Substitutions in an antibody Fv against a Desmospora DUF3221 protein

An arginine projects from a strand of the target, a DUF3221 domain-containing protein from Desmospora, and meets both acidic side chains and an aromatic ring of the starting antibody Fv. Other arginines, mixed with acidic residues, occupy the surrounding strands and loops. All structures and binding changes described here are computed, and none has been checked by measurement.

The target sequence is: MGRQWIVLCMSLLLLTGCIDQGVPAEKADVIGTVTEVQEQRFLLRAKEDVIRSGDVYAVAITDRTSVYLQKAGKATAAKIEDIQQDQQVSLWVDGRVRESDPPRVSAKVVLIQEEE

The starting Fv is: VH: DVQLQESGPSLVKPSQTLSLTCSVTGDSIASNDWSWIRKFPGNRLEYMGHVYDPRETYYNPSLKSRISITRDTSKNQYYLDLNSVTTEDTATYYCANEPFDYWGQGTLVTVSA VL: DIVLTQSPATLSVTPGNSVSLSCRASQSIEDYLHWYQQKSHESPRLLIKYASELHSGIPSRFSGSGSGTDFTLSINSVETEDFGMYFCQQDYDSPITFGGGTKLEIK

The two are predicted to dock like this:
């Protein structure tokens, strides 16, 4: 009863539980406010930052960037166009900070916090 | 459909400044990082630098004191200036967007007395 | 600077056979490794992004693998149009660097 049943449940969970929410479980690299939106880039004023303290980042959108919208604690897929000025976002970076002014990062995941 | 085209001199004398223009069609240069890459005789590629916004430039440290990359969004062009050239700067010069999925055709620049 | 070492420098192959090209980084670059093809008198052409992601429009006989320091570009059943130079490139850290290239030529 135990091993075979557990394996079937694990296999079923993998098959049915692969709706990829995409939001990483680890703490975001930067939490902050979007101050400007550009075509493939936005500026982010950091509020919480494990990379650098108190900085503004140029966040590049790439073909590896996923965007999500969080409503009432639940994240759903969103589009790059949903990133707007004055939103609070959580950012997971893809790779290392690149030298520039402001410093540039590439986005792996952007989680938009929707106001209730 | 993005297209890039290099233009400028094919021959430059030592100690002069090499100046090249990249003309971009099919996209606004305000929307991406725009780079210069050169290929030396013997097939060695070197990333020279990029521009996105006048404040967001990067220059390879190997060229830092000699290189300037600028843009003119009204002409949809960006430019390379390489000062104090030597024969070691002889190469084919390419403009490209990042992440290098669109390249110009390349222009051979020979530095010779 | 991160050095990318490609081997072999030249690889001779009979069309129809499969080949693998090596790129080794001087330090870990995770998956920030991209592959390009350059045929004679042409501009470089992006083949593979992020070690293993096939770029749009590239034939499926091309594939990439690896992470960290060791990367491989594989061509399954080489065709006559595949001959030329192959370069790896990293954008993990500044400056962006390229490997020295592998020339793929007909045997």
């Amino acid at each position: 009863m135990g091993r075979q049943w557990i394996v079937l449940c694990m296999s079923l969970l993998l098959l049915t539980g692969c709706i990829d929410q995409g939001v990483p479980a680890e703490k975001a690299d930067v939490i902050g406010t979007v101050t400007e939106v550009q075509e493939q880039r936005f500026l982010l004023r950091a509020k919480e930052d494990v990379i650098r303290s108190g900085d503004v980042y140029a966040v590049a959108i790439t073909d590896r960037t996923s965007v999500y919208l969080q409503k009432a604690g639940k994240a759903t897929a969103a589009k790059i166009e949903d990133i707007q000025q004055d939103q609070q976002v959580s950012l997971w970076v893809d790779g290392r900070v690149r030298e520039s002014d402001p410093p540039r990062v590439s986005a792996k995941v952007v989680l938009i916090q929707e106001e209730e | 459909d993005v297209q890039l085209q290099e233009s400028g001199p094919s021959l430059v004398k030592p100690s002069q400044t090499l100046s090249l223009t990249c003309s971009v069609t099919g996209d606004s240069i305000a929307s991406n990082d725009w780079s210069w890459i050169r290929k030396f005789p013997g097939n060695r590629l070197e990333y020279m630098g990029h521009v996105y916004d006048p404040r967001e430039t990067y220059y390879n440290p190997s060229l830092k004191s000699r290189i300037s990359i600028t843009r003119d969004t009204s002409k949809n062009q960006y430019y390379l200036d390489l000062n104090s050239v030597t024969t070691e700067d002889t190469a084919t010069y390419y403009c490209a967007n990042e992440p290098f999925d669109y390249w110009g055709q390349g222009t051979l620049v020979t530095v010779s007395a | 600077d991160i050095v990318l070492t490609q081997s072999p420098a030249t690889l001779s192959v009979t069309p129809g056979n499969s080949v693998s090209l090596s790129c080794r980084a001087s330090q870990s670059i995770e998956d920030y490794l991209h592959w390009y093809q350059q045929k004679s008198h042409e501009s470089p052409r992006l083949l593979i992004k992020y070690a293993s992601e096939l770029h749009s429009g590239i034939p499926s006989r091309f594939s990439g693998s690896g992470s960290g320091t060791d990367f491989t570009l594989s061509i399954n059943s080489v065709e006559t149009e595949d001959f030329g130079m192959y370069f790896c490139q990293q954008d993990y850290d500044s400056p962006i660097t390229f490997g020295g290239g592998t020339k793929l030529e007909i045997k």

Numbering runs sequentially along each chain and follows no antibody convention. Binder residues carry the prefix VH or VL, while those without a prefix, such as that arginine, Arg41, belong to the target. Each mutant is made from the best design so far, called the template, and compared with it.

With phenylalanine in place of VL Tyr50, the first mutant ends up binding worse in the prediction. The CDR-L2 tyrosine lies against Arg64, whereas the mutant cannot be placed reliably on the target. Only the hydroxyl is removed, which suggests that it helps beside this charged residue, although no hydrogen bond is seen.

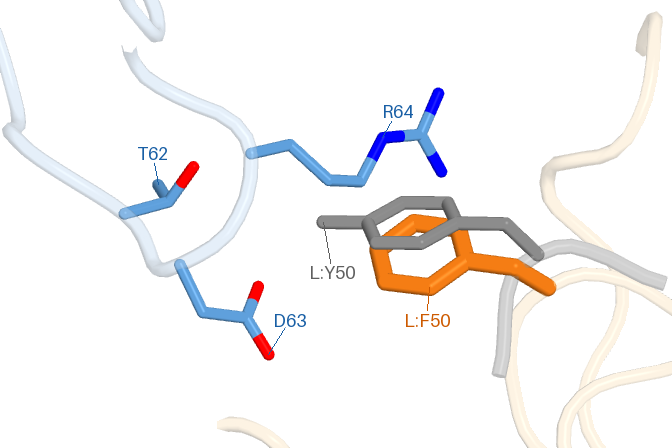
Phenylalanine in place of VL Tyr50, with the old side chain gray, the new one orange and the target's Thr62, Asp63 and Arg64 blue. Dashes in these pictures mark polar contacts in a single prediction; some don't hold up in repeat predictions, and the text doesn't count them.

Next is lysine in place of VH Thr57, and predicted affinity improves. The CDR-H2 threonine has no lasting contact with the target. The lysine just reaches Ser100 and Asp101, and VH Arg55 gains a salt bridge to Glu36. A positive charge near Asp101 may help, as may a small adjustment of the binder's loop. This mutant becomes the template.

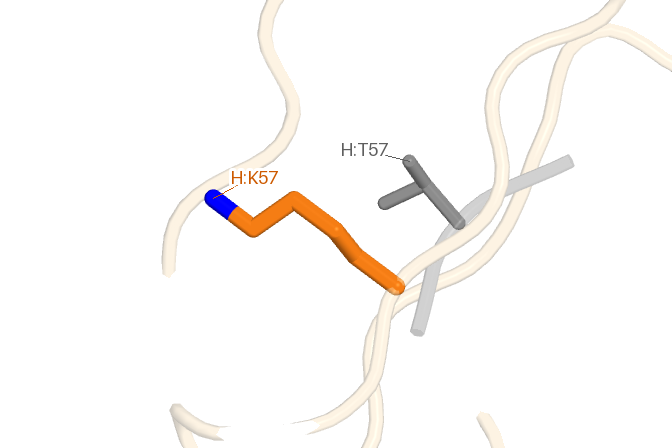
Lysine in place of VH Thr57, with no target residue close enough to be drawn.

According to the prediction, aspartate in place of VH Tyr52 makes the binder far worse at holding the target. The CDR-H2 ring rests on Gln38 and Arg41, and without it the binding geometry is uncertain. An acid might seem a natural partner for Arg41, but a short carboxylate apparently cannot replace a broad packing surface.

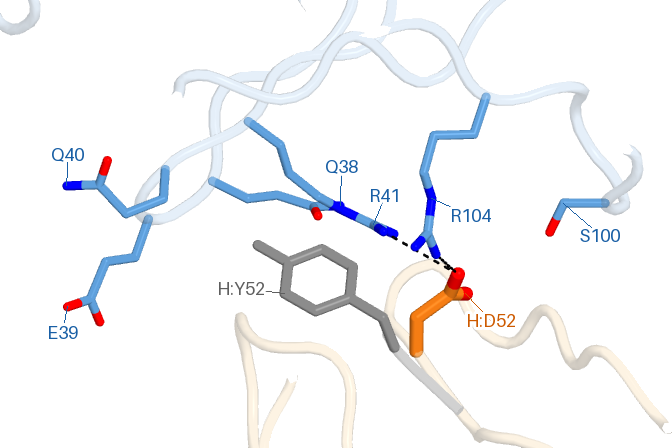
Aspartate in place of VH Tyr52, shown with the target's Gln38, Arg41 and Arg104.

Introduced into the template, tyrosine in place of VH Ser31 produces a loss in computed binding. The CDR-H1 serine sits against Glu39 and hydrogen bonds to it. The larger side chain may fit poorly here, though the mutant yields no dependable structure in which to check.

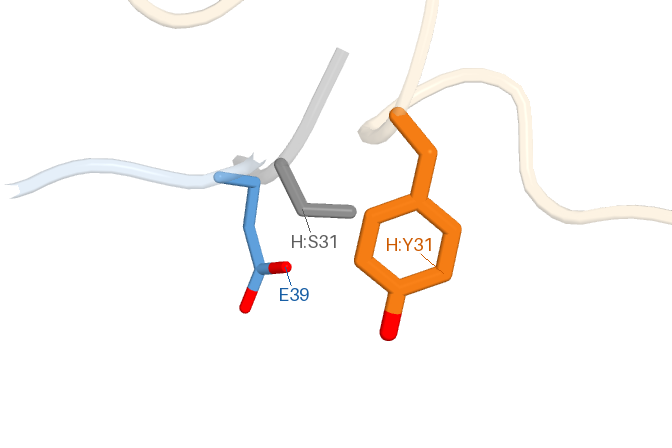
Tyrosine in place of VH Ser31, beside the target's Glu39.

Putting phenylalanine in place of VH Glu56 greatly decreases the expected affinity. This CDR-H2 glutamate forms salt bridges with Arg41 and Arg104, hydrogen bonds to Ser100 and lies along the loop from Ser100 to Pro102. Where the phenylalanine would sit is unclear, but it offers neither charge nor a comparable hydrogen bond, which probably explains the loss.

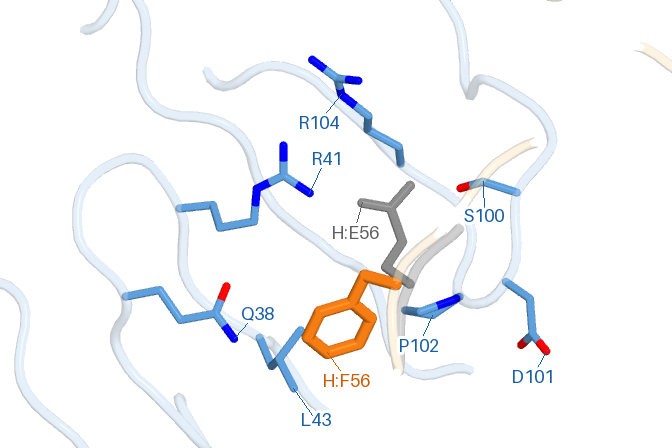
Phenylalanine in place of VH Glu56, among the target's Arg41, Ser100, Pro102 and Arg104.

As for glutamine in place of VL Tyr50, the binder ends up with far weaker predicted binding. No trustworthy arrangement replaces the packing of the tyrosine on Arg64. Since phenylalanine costs less, the ring seems to matter most, with the hydroxyl adding to it. The template keeps its tyrosine.

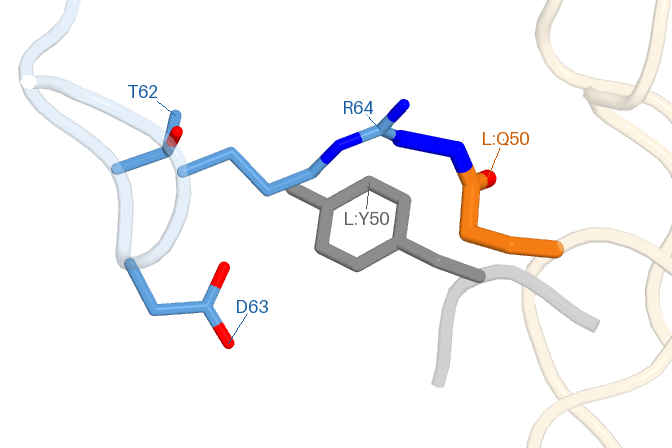
Glutamine in place of VL Tyr50, near the target's Thr62, Asp63 and Arg64.

The next mutant has phenylalanine in place of VL Tyr32, and its computed affinity improves. The CDR-L1 tyrosine hydrogen bonds to Arg64, Asp94 and the backbone of Asp94 and Gly95. Phenylalanine gives up those bonds but still packs against Asp94 and Gly95. The contacts alone do not explain the gain, but a buried hydroxyl must shed water, and its bonds here may not repay that cost. The substitution is carried forward.

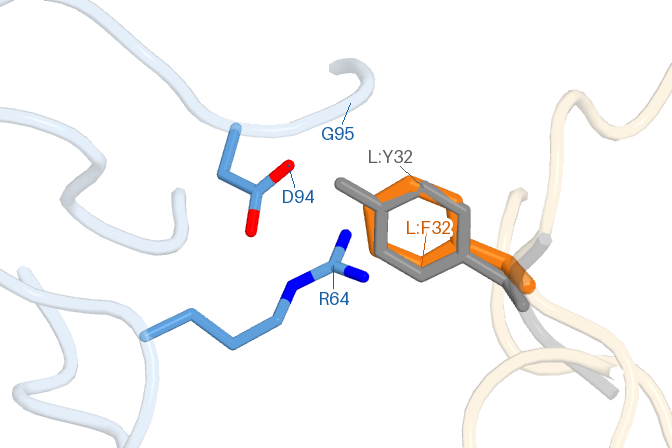
Phenylalanine in place of VL Tyr32, with the target's Arg64, Asp94 and Gly95.

By the prediction, threonine in place of VL Phe32 leaves the binder much less able to hold the target. The ring covers Asp94 and Gly95, while the threonine mutant has no well-defined placement. Glycine leaves the backbone open to a flat neighbor, and a short, branched side chain is probably unable to cover it.

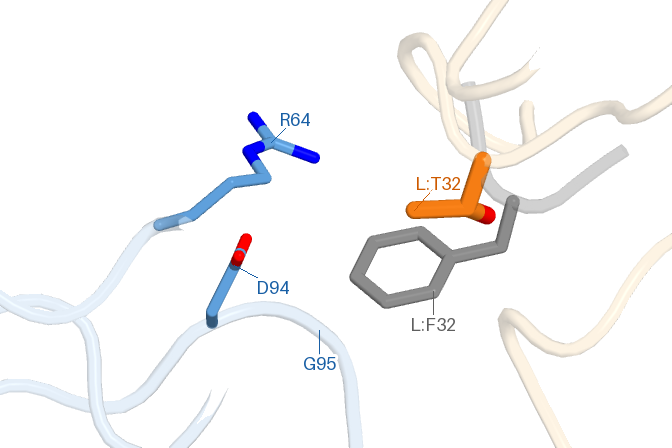
Threonine in place of VL Phe32, with the target's Arg64, Asp94 and Gly95.

Introduced into the present template, tyrosine in place of VH Ser31 again produces a predicted loss in binding. Here the serine only grazes Glu39 and Gln40. The tyrosine packs against Gln38, and VH Glu56 gains contact with Asp101. These changes do not account for the loss, and they show that added contact need not mean a better design.

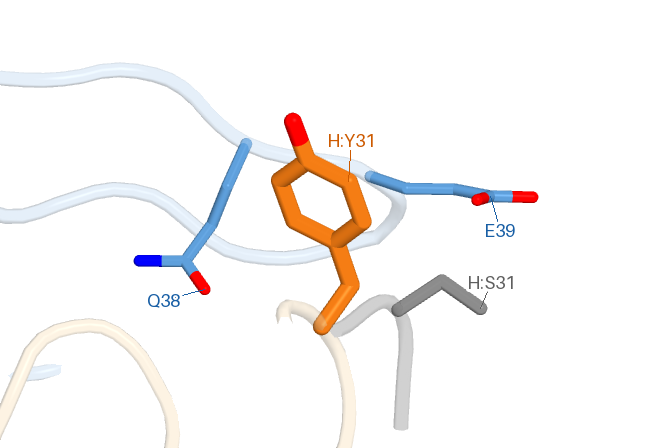
Tyrosine in place of VH Ser31, near the target's Gln38 and Glu39.

Introducing phenylalanine in place of VH Tyr52 increases the modelled affinity. Both rings lie on Gln38 and Arg41, so the contacts give no direct reason. Taken with the aspartate mutant, the result suggests that the ring does the useful work and the hydroxyl is a burden. The phenylalanine joins the template.

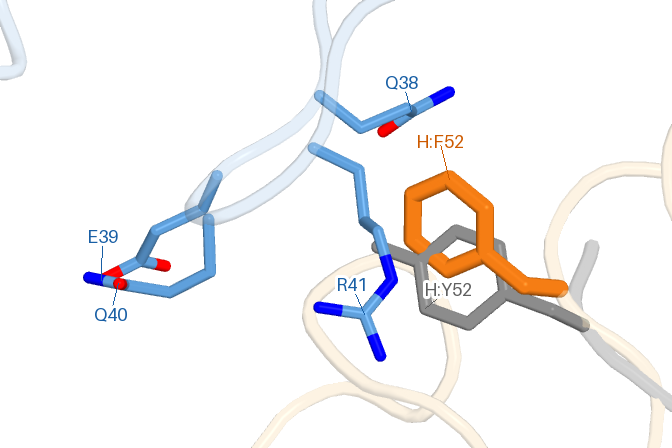
Phenylalanine in place of VH Tyr52, beside the target's Gln38 to Arg41.

With glutamine in place of VH His50, the binder is predicted to end up binding far worse. The CDR-H2 histidine only brushes Arg98, Ser100 and Arg104. Glutamine adds a hydrogen bond to Arg104, but Ser100 loses its hydrogen bonds with VH Glu56 and the VH Lys57 backbone, and VL Asp93 no longer packs against Arg96. The histidine may therefore serve mainly to position other residues.

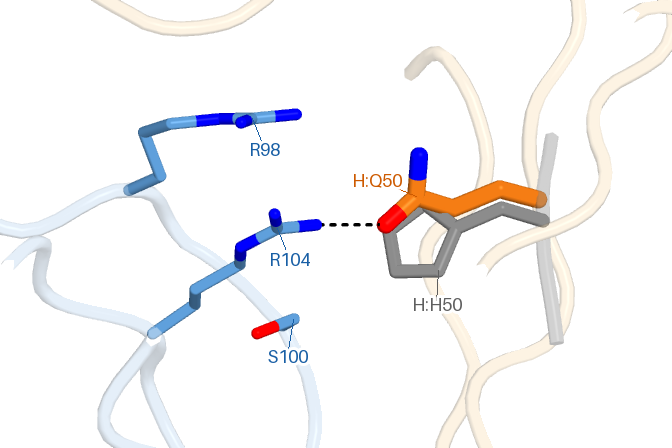
Glutamine in place of VH His50, with the target's Arg98, Ser100 and Arg104.

Tryptophan in place of VH Phe52 follows, and expected affinity improves. The indole keeps the packing on Gln38 and Arg41 and extends it to Phe42 and Leu43. Covering more of this strand, including its nonpolar residues, is the likely source of the gain. This mutant is the new template.

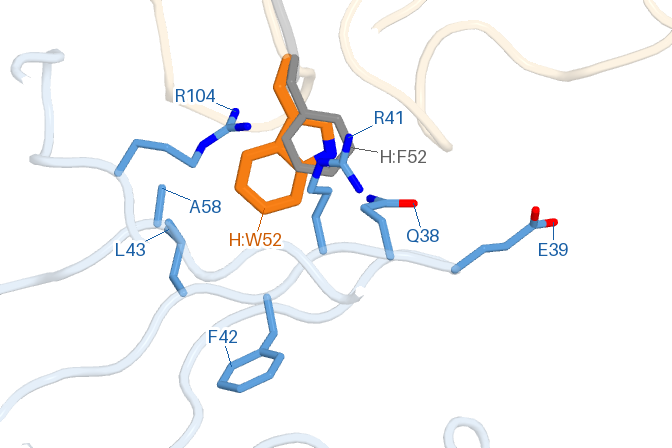
Tryptophan in place of VH Phe52, with the target's Gln38, Arg41, Phe42 and Leu43.

According to the calculation, asparagine in place of VL Phe32 makes the binder far worse at holding the target. Packing on Asp94 and Gly95 gives way to glancing contact with Arg64 and Gly95. VL Glu30 comes close to the like-charged Asp94, and the VH Lys57 backbone loses its hydrogen bond to Ser100. VH Glu56 gains packing on Arg104 and VH Asp27 moves away from Glu39, evidently without compensating. As with threonine, the missing ring is the probable cause.

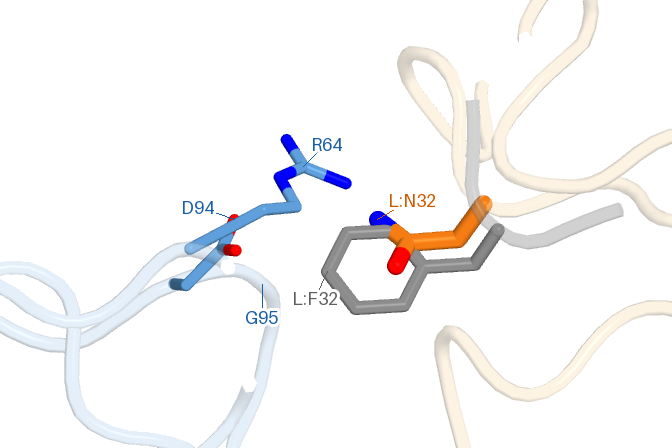
Asparagine in place of VL Phe32, with the target's Arg64, Asp94 and Gly95.

Placed in the template, leucine in place of VH Glu56 produces a large loss in predicted binding. The glutamate here touches Ala58 and Pro102, hydrogen bonds to Ser100 and forms a salt bridge with Arg104. Leucine offers only packing, on Leu43 and Pro102. Glu36 also loses contact with VH Pro54 and gains a like-charged neighbor in VH Asp53. Both nonpolar substitutions thus point to a need for the carboxylate.

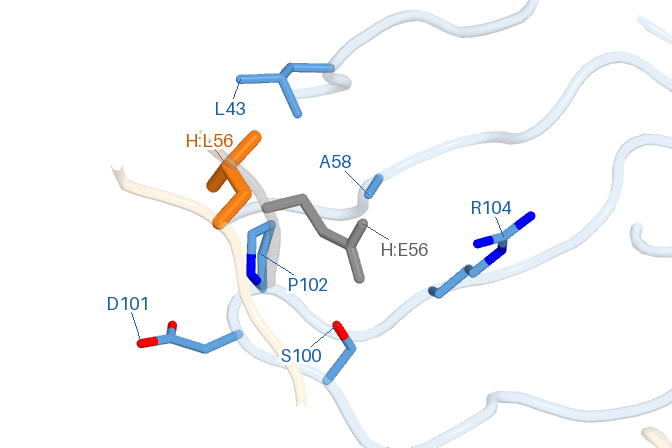
Leucine in place of VH Glu56, among the target's Leu43, Ser100, Pro102 and Arg104.

Introducing proline in place of VH His50 sharply decreases the computed affinity. The histidine has light contacts with Arg98, Ser100 and Arg104, and the mutant cannot be positioned with any certainty. Proline may distort the backbone, but the glutamine result suggests that losing the histidine is costly in itself.

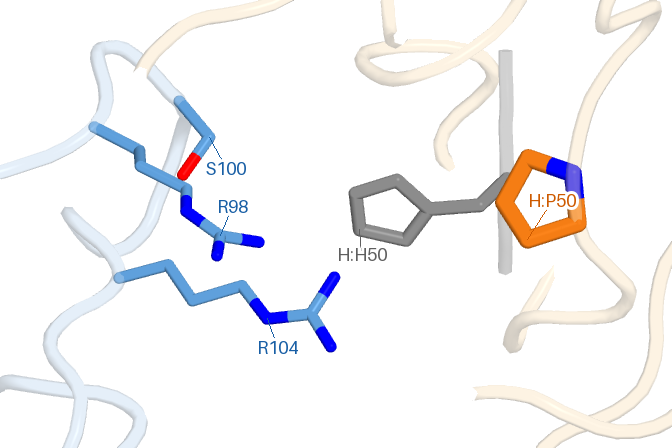
Proline in place of VH His50, with the target's Arg98, Ser100 and Arg104.

As for serine in place of VH Pro54, predicted binding ends up about as good as before. The CDR-H2 proline rests on Glu36, whereas the serine makes no consistent contact. VH Arg55 gains packing on Glu36, Gln38 and Leu43, which may make up the difference. The template is unchanged.

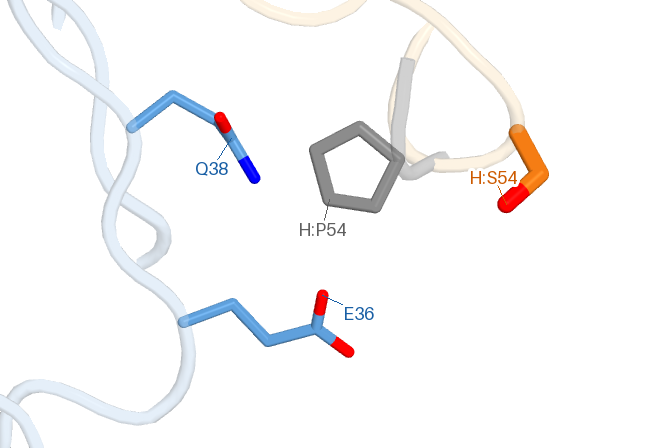
Serine in place of VH Pro54, near the target's Glu36 and Gln38.

The best design of the series has tryptophan in place of VH Tyr52, lysine in place of VH Thr57 and phenylalanine in place of VL Tyr32. It is predicted to bind far better than the starting Fv, and its interface is modelled with confidence.

Its sequence is: VH: DVQLQESGPSLVKPSQTLSLTCSVTGDSIASNDWSWIRKFPGNRLEYMGHVWDPREKYYNPSLKSRISITRDTSKNQYYLDLNSVTTEDTATYYCANEPFDYWGQGTLVTVSA VL: DIVLTQSPATLSVTPGNSVSLSCRASQSIEDFLHWYQQKSHESPRLLIKYASELHSGIPSRFSGSGSGTDFTLSINSVETEDFGMYFCQQDYDSPITFGGGTKLEIK

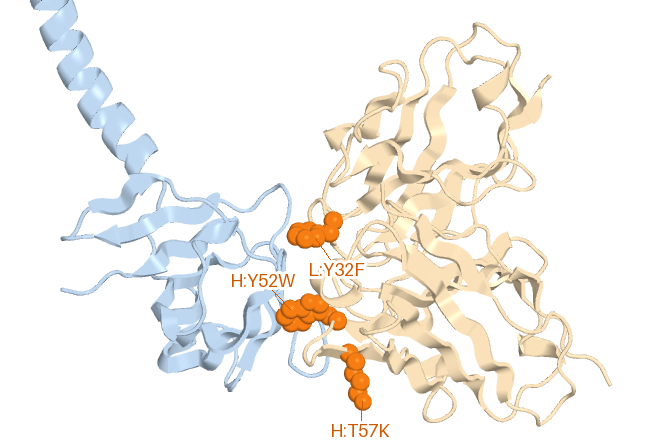
The whole final complex, with the target pale blue, the binder pale orange and the side chains that differ from the start as orange spheres.

Against this target, the predictions favor aromatic rings matched to their surroundings: tryptophan at VH position 52 over Gln38 and Arg41 to Leu43, phenylalanine at VL position 32 over Asp94 and Gly95, and tyrosine at VL position 50 against Arg64. In CDR-H2 they also favor VH Glu56 facing Arg104 and Ser100, VH Lys57 near Asp101, and VH His50 despite its slight contact. Acidic side chains meet the target's arginines elsewhere too, VH Asp33 at Arg41 and Arg104, VH Glu98 at Arg98, VL Asp31 at Arg64 and VL Asp93 at Arg96, though no mutant tests them. The predictions argue against trading the rings for smaller polar side chains, making VH position 56 nonpolar, replacing VH His50 with glutamine or proline, or enlarging VH Ser31 to tyrosine.